Designing a nanobody against ribosomal protein uL24

The target, bacterial large ribosomal subunit protein uL24: MAEKFKIKKGDKVVVLTGKDKGRSGEVLRMLRAEHRALVQGVNMVKRHTRPSSGNQGGIIEKEAPIHISNLALADPKDGKPSRVGFRTLEDGRKVRFAKRSGEVIDL

The starting nanobody: EVQLVESGGGLVQPGGSLRLSCAASGFPSGDYYPIGWVRRAPGKGEELVARISGRLGFTYYADSVKGRFTISADISKNTAYLQMNSLRVEDTAVYYCARAGVDSVTGRVSIIWGQGTLVTVSS

The predicted pose of the binder on its target:
Amino acid sequence: MAEKFKIKKGDKVVVLTGKDKGRSGEVLRMLRAEHRALVQGVNMVKRHTRPSSGNQGGIIEKEAPIHISNLALADPKDGKPSRVGFRTLEDGRKVRFAKRSGEVIDL
Amino acid sequence: EVQLVESGGGLVQPGGSLRLSCAASGFPSGDYYPIGWVRRAPGKGEELVARISGRLGFTYYADSVKGRFTISADISKNTAYLQMNSLRVEDTAVYYCARAGVDSVTGRVSIIWGQGTLVTVSS
């Protein structure tokens, strides 16, 4: 349970499978109910935009959701995929760390 | 022993700029990341403003400061910098430098905090 939601908005992640395998990007939004996320530059799809003030509309590319099982944290040490672990601080708070390198992620 | 020393706070007008520095000393060899700033404003809780991690220098910014603040690090000097541009009154806070560390003897993880530096943005 906790391991499925170890990735948060703002994290750098690496795509593990599919057409974007190996691509990295920042998590723009977590869609927790769907176990999916929007990742900058990942899973790009075309969207038809509606005309609005100053914009005639058209086709733009936007991120579509990707399931979190296809993502791994980018290890802060070298950018390679890492699993996320938790360590407990002396005051009882838990912080994330990259299991691969041992580097602490949170402040 | 282990210390973080912040500098660069002060009084500035809206739209102005400040550069905060956080010099780390007493940490064991092998560099401990992440390092960053947390701010506390009167009547508000703590907010992680910016963080820089790892050799690649991965950055995080709070939505409230994205595009205006830039965090950087000089690993050789064990120093992180926060360049704060386009300052707003709501950026007024005490800014604390923080860094994660692992005690080489006990293996425990802790967050080391500086004493804080006041940033006041006011006309």

Residues are numbered sequentially along each chain, not by an antibody scheme. All structures and binding outcomes here come from computational prediction rather than measurement.

The site includes the target's C-terminal stretch from E103 to L107, the nearby R87, L89 and E90, and a loop around P76. The binder's CDR3 lies against target L89, V104 and L107, its CDR1 also meets the C-terminal stretch, and its CDR2 reaches the P76 loop. Binder framework residues D63 and K66 form salt bridges with target K9 and E26. Each design mutates the running best, initially the starting nanobody.

Problem: In CDR3, binder I111 rests against target L89 and L107. What follows from I to E at position 111?

Solution: Predicted affinity decreases sharply, and the model finds no reliable binding pose. A carboxylate is probably a poor partner for leucines, which cannot replace the water it loses on burial.

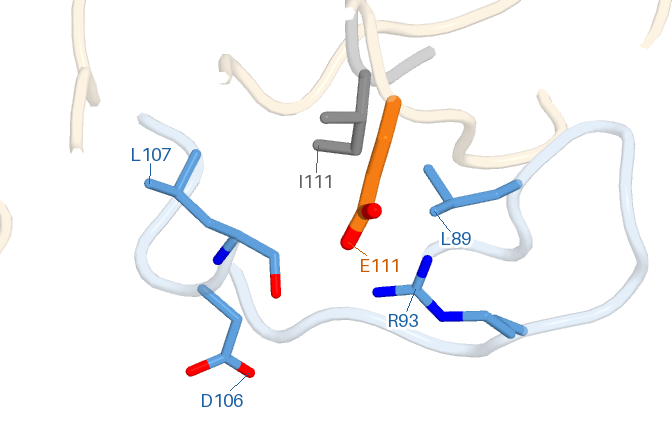
I to E at position 111, overlaid on the earlier pose near target L89 and L107, with the old side chain gray, the new one orange and target residues blue. The close-ups each come from a single predicted structure, whose polar contacts are dashed; the description keeps to bonds found in a majority of the models.

Problem: Binder Y33 in CDR1 grazes target E103 and V104, while D103 in CDR3 has no lasting contact. How do Y to E at position 33 and D to S at position 103 fare?

Solution: Predicted affinity is about the same, and neither mutation is kept. Binder E33 lies against target V104 and hydrogen bonds to its backbone, a gain perhaps offset by the cost of partly burying a charge.

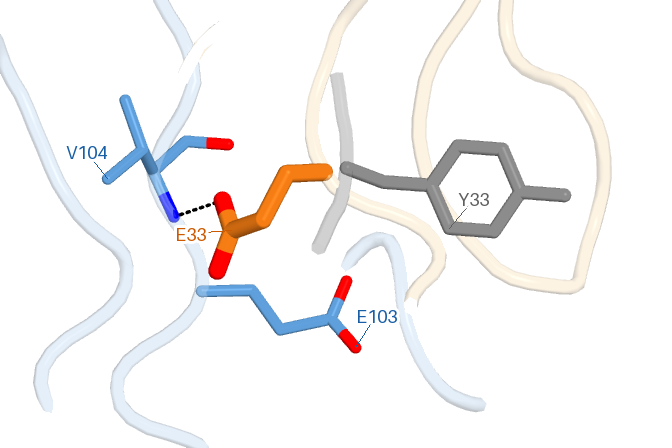
Y to E at position 33, beside target E103 and V104.

Problem: Binder F58 in CDR2 covers target K12, A74 and P76, and binder I111 meets target L89 and L107. What happens with F to P at position 58 and I to L at position 111?

Solution: The design scores far below the running best and cannot be placed with confidence. Proline removes both an aromatic surface and a backbone hydrogen bond donor, making it the likelier cause, though the leucine may contribute.

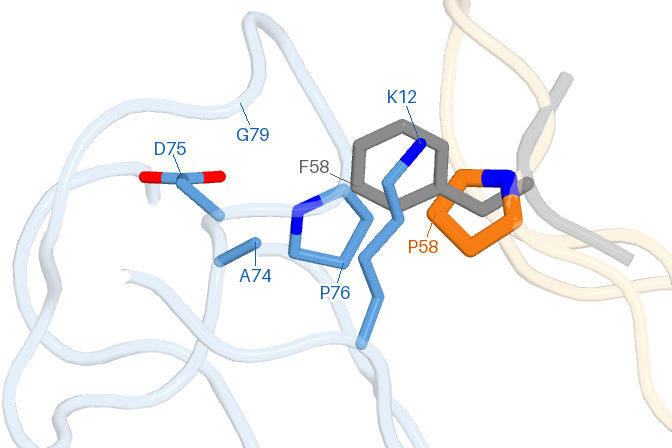
F to P at position 58, with target K12, A74 and P76.

Problem: In CDR2, G54 skims target P76, K77 and E103, and binder L56 leans on target D78. What comes of G to A at position 54 with L to N at position 56?

Solution: By the model, binding is much less likely, and no clear pose emerges. Lost nonpolar surface at 56 or an altered turn at 54 could be responsible.

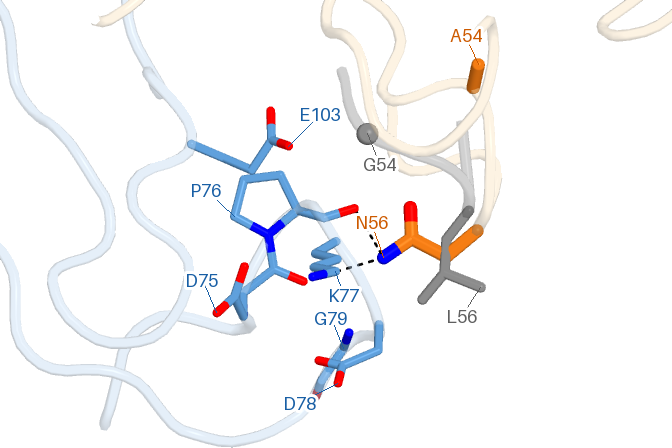
L to N at position 56 and G to A at position 54, near target P76, K77 and D78.

Problem: Binder R51 in CDR2 hydrogen bonds to the backbone of target I105 and touches L107, while binder G54 and L56 face the P76 loop. What if R to V at position 51 joins G to Y at position 54 and L to H at position 56?

Solution: Predicted affinity is far lower, with no dependable pose. Valine cannot reproduce arginine's side-chain hydrogen bond, a plausible loss that cannot be separated from the other mutations.

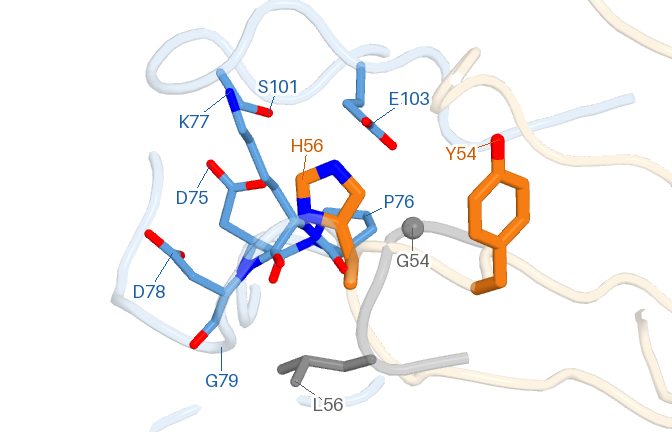
L to H at position 56 and G to Y at position 54, overlaid on the earlier pose near target P76, D78 and E103.

Problem: Binder R55 shares a backbone hydrogen bond with target P76, binder L56 meets target D78, and CDR3's S110 brushes target L89. What is the effect of R to V at position 55, L to W at position 56 and S to I at position 110?

Solution: This design underperforms badly in silico, leaving its placement uncertain. Tryptophan may be too bulky beside the target loop, although any of the mutations could matter.

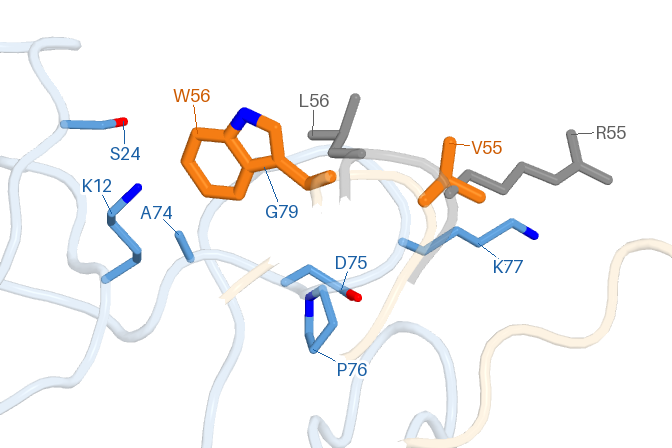
L to W at position 56 and R to V at position 55, with target D75, P76 and K77.

Problem: Binder R55 and L56 still meet target P76 and D78, respectively. How does the pairing of R to Y at position 55 and L to F at position 56 compare?

Solution: Predicted affinity decreases. Both rings contact target K77, and binder F56 also reaches target D78, but the backbone hydrogen bond to P76 is gone. The rings together may hold the two backbones apart.

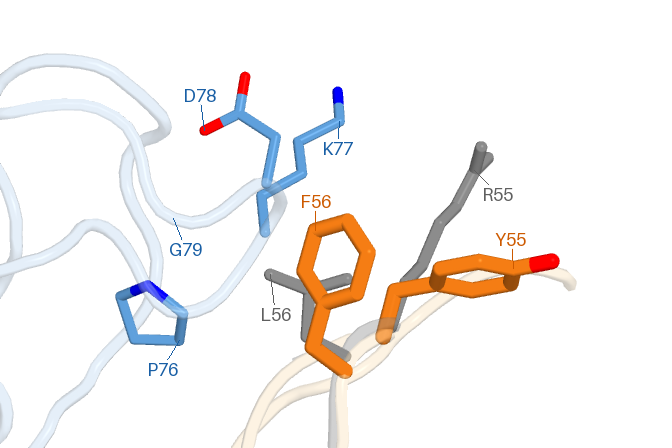
L to F at position 56 and R to Y at position 55, beside target K77 and D78.

Problem: Binder A100 in CDR3 sits against target V104. What does A to I at position 100 do?

Solution: Predicted affinity increases, and this becomes the running best. Binder I100 reaches target L107 as well as V104, suggesting that the larger hydrocarbon fills nonpolar space that alanine leaves open. The surroundings adjust too: target L107 trades contact with binder P34 and I111 for A98, and binder E46 gains a salt bridge to target R93.

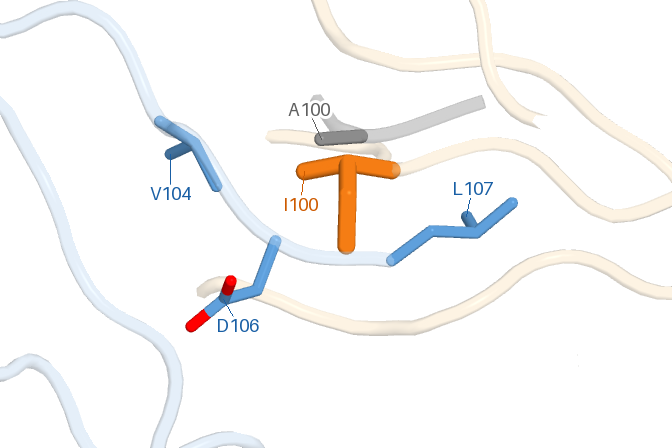
A to I at position 100, with target V104, D106 and L107.

Problem: Binder Y33 now rests on target V104. Binder L56 touches target K77 and D78 and shares a backbone hydrogen bond with P76, while CDR3's G101 has no steady partner. What follows from Y to G at position 33, L to V at position 56 and G to K at position 101?

Solution: The design scores above the running best, and all three mutations carry forward. Binder V56 keeps the backbone bond and nestles against target P76 and D78. Binder G33 and K101 make no lasting contact, and E46 loses its salt bridge. Compact valine may suit the loop better, but its contribution is not isolated.

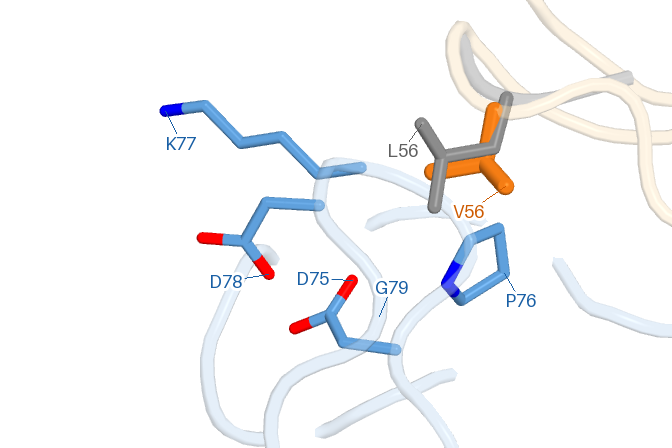
L to V at position 56, beside target P76, K77 and D78.

Problem: Binder R51, A98 and I100 all touch target L107, with R51 also bonding to target I105 and I100 meeting target V104. How do R to F at position 51, A to L at position 98 and I to F at position 100 fare?

Solution: Predicted affinity is much lower, and no convincing complex forms. Added bulk may crowd target L107, and phenylalanine cannot supply arginine's hydrogen bond.

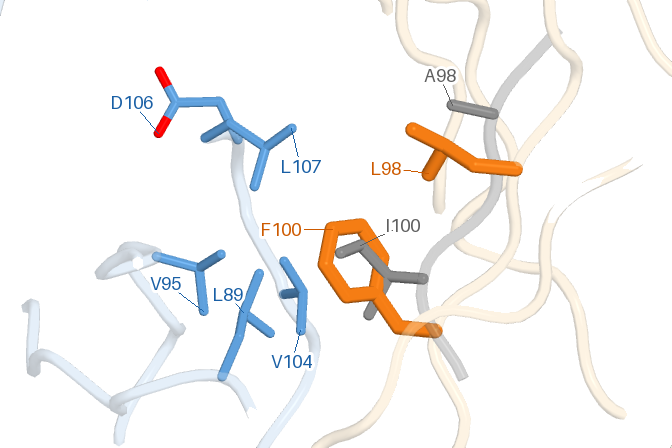
I to F at position 100 and A to L at position 98, near target L89, V104 and L107.

Problem: Binder F58 covers target K12, A74 and P76. Binder S53 lightly touches target P76 and I105, as binder V102 does target R87 and V104. What results from S to M at position 53, F to V at position 58 and V to I at position 102?

Solution: The combination underperforms in silico. Binder M53 settles against target P76 and I105, and binder I102 stays marginal. Binder V58 retains only target P76, while binder V56 loses both its packing and its backbone bond there. Removing the broad ring plausibly loosens CDR2.

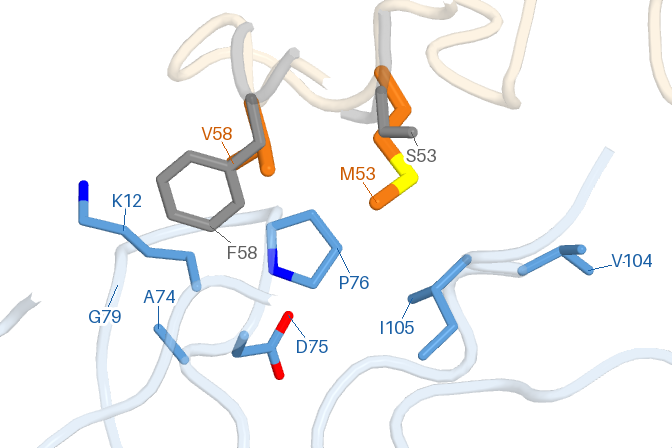
F to V at position 58 and S to M at position 53, with target K12, A74, P76 and I105.

Problem: Binder R51 engages target I105 and L107, binder G54 grazes target P76 and E103, and binder S110 now lies against target E90. What about R to G at position 51, G to A at position 54 and S to N at position 110?

Solution: The model rates binding far less likely and offers no trustworthy pose. Removing the arginine side chain may release the target's C-terminal stretch, though the accompanying mutations could also hurt.

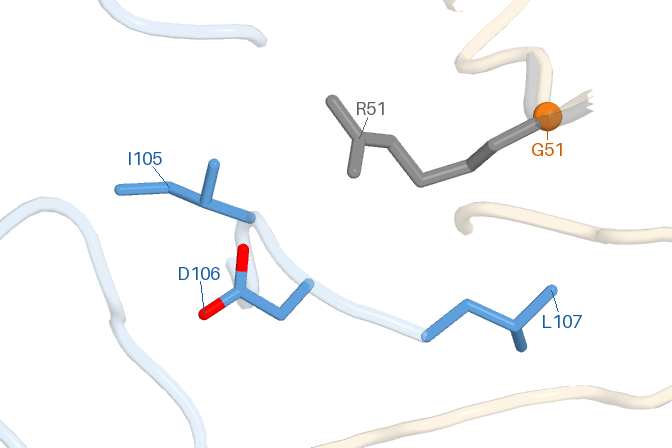
R to G at position 51, overlaid on the earlier pose beside target I105, D106 and L107.

Problem: In CDR3, R108 lies along target E90 and forms a salt bridge with it. What is the effect of R to K at position 108?

Solution: Predicted affinity is essentially unchanged, so arginine stays. Lysine preserves both interactions, suggesting that either positive side chain serves. Elsewhere, binder V56 loses its packing against target P76.

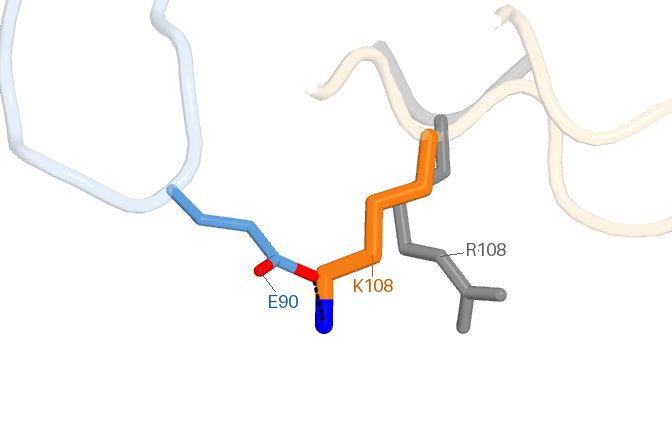
R to K at position 108, beside target E90.

Problem: Binder P34 in CDR1 now lies along target V104 through L107, and CDR3's R99 just reaches target L107. What happens with P to K at position 34 and R to K at position 99?

Solution: Predicted affinity decreases steeply, and the pose is unresolved. Exchanging a compact, rigid proline for a long, charged lysine seems the more disruptive mutation, but neither is tested alone.

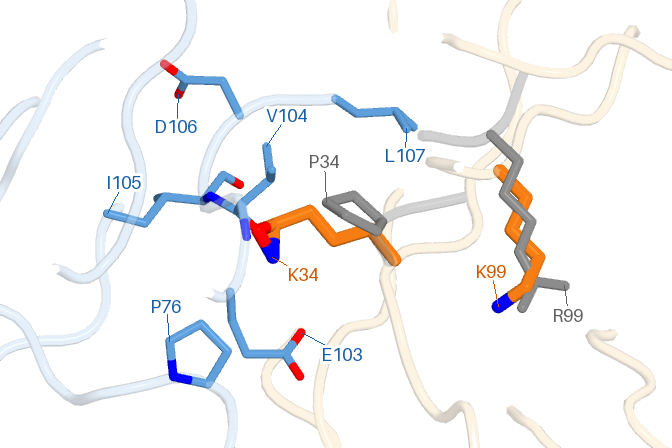
P to K at position 34 and R to K at position 99, near target V104 through L107.

Problem: Binder R51 and A98 adjoin target L107, R51 bonds to target I105, and binder V56 meets target P76 and D78. How do R to Y at position 51, V to K at position 56 and A to Y at position 98 compare?

Solution: Together they score far below the running best, without a credible pose. The tyrosines may overfill the space around target L107. Lysine might pair with target D78, but any such benefit is not apparent.

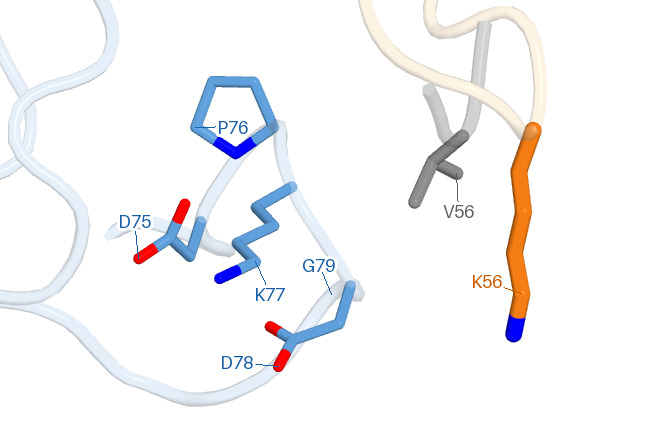
V to K at position 56, overlaid on the earlier pose near target P76, K77 and D78.

Problem: Binder R55 hydrogen bonds to target P76, backbone to backbone. What does R to F at position 55 do?

Solution: The design scores about level with the running best and is not adopted. The bond survives, probably because it needs no side-chain atoms. An aromatic ring here is therefore tolerated, at least beside binder V56.

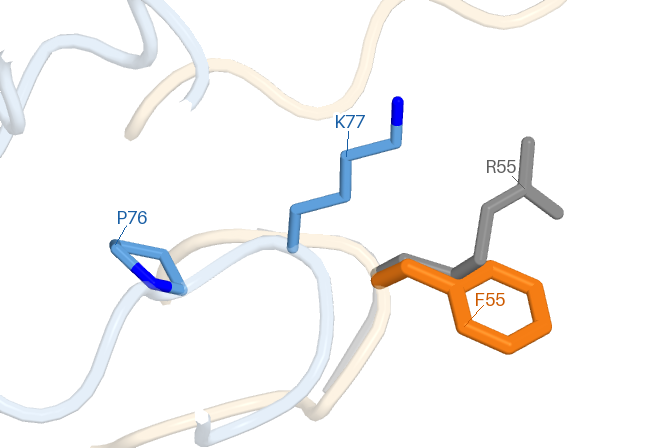
R to F at position 55, with target P76 and K77.

Problem: Binder Y32 in CDR1 has no persistent contact, and binder G54 only skims target P76 and E103. What comes of Y to F at position 32 with G to L at position 54?

Solution: Predicted affinity is higher, and both mutations enter the running best. Binder F32 merely grazes target E103 and binder L54 has no steady contact, so their own contacts do not explain the gain. Binder R55 swaps its backbone bond for a salt bridge with target E103, while binder P34 leaves target I105 and D106. The mutations may act by reshaping the loops.

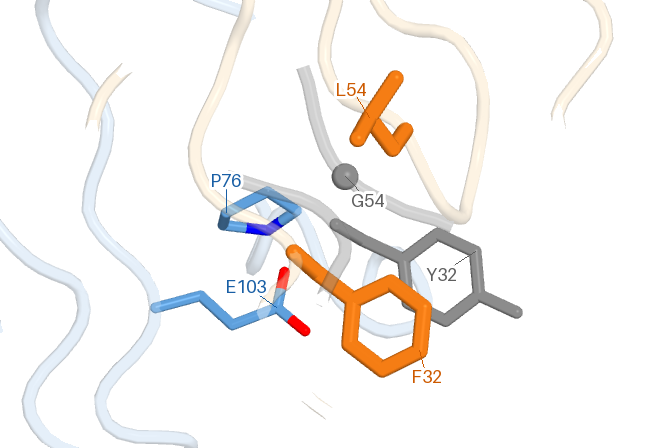
G to L at position 54 and Y to F at position 32, with target P76 and E103.

Problem: Framework A50 brushes target L107, binder V56 holds target P76 and D78, and binder S110 meets target E90. What follows from A to Y at position 50, V to M at position 56 and S to V at position 110?

Solution: The design underperforms by a wide margin in silico and has no well-defined pose. Tyrosine may crowd the framework, or methionine may fit the loop poorly; the cause remains open.

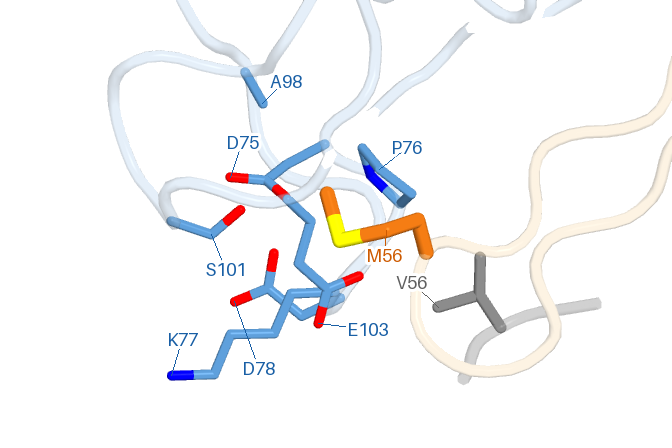
V to M at position 56, overlaid on the earlier pose beside target P76, K77 and D78.

The best design overall combines Y to F at position 32, Y to G at position 33, G to L at position 54, L to V at position 56, A to I at position 100 and G to K at position 101. Its predicted affinity is far higher than the starting nanobody's, and its interface is modelled with confidence.

Its sequence: EVQLVESGGGLVQPGGSLRLSCAASGFPSGDFGPIGWVRRAPGKGEELVARISLRVGFTYYADSVKGRFTISADISKNTAYLQMNSLRVEDTAVYYCARIKVDSVTGRVSIIWGQGTLVTVSS

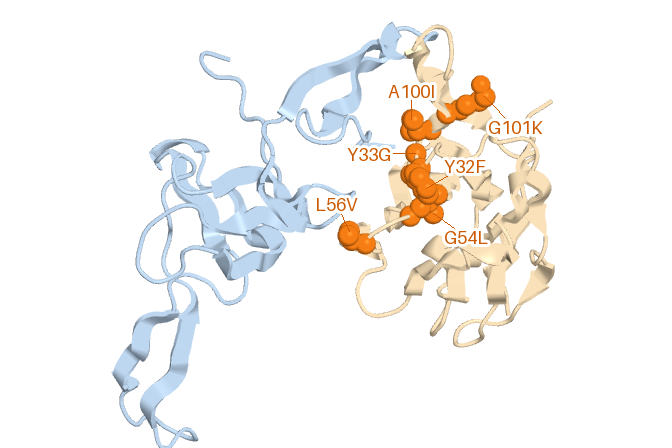
The final complex, with the target pale blue, the binder pale orange and side chains that differ from the start as orange spheres.

The predictions favor a binder that covers target L89, V104 and L107 with nonpolar side chains, here P34, L48, A98, I100, V109 and I111. Isoleucine at 100 is the only improvement shown in isolation. Around target P76, they favor a broad ring at binder position 58 and a compact valine at 56 with its backbone hydrogen bond intact. Binder position 54 need not be glycine, and 55 can take a ring.

Polar contacts surround this packing. In the final model, binder R51 bonds to the backbone of target I105 and pairs with target D106, while binder R55, D63 and K66 pair with target E103, K9 and E26. Every design replacing R51 scores far lower, though always with other mutations present. The clearest thing to avoid is a negative charge at 111. Less directly, the predictions also disfavor losing P34 or F58, placing large or polar residues at 56, and adding bulk at 50 or 98 beside target L107.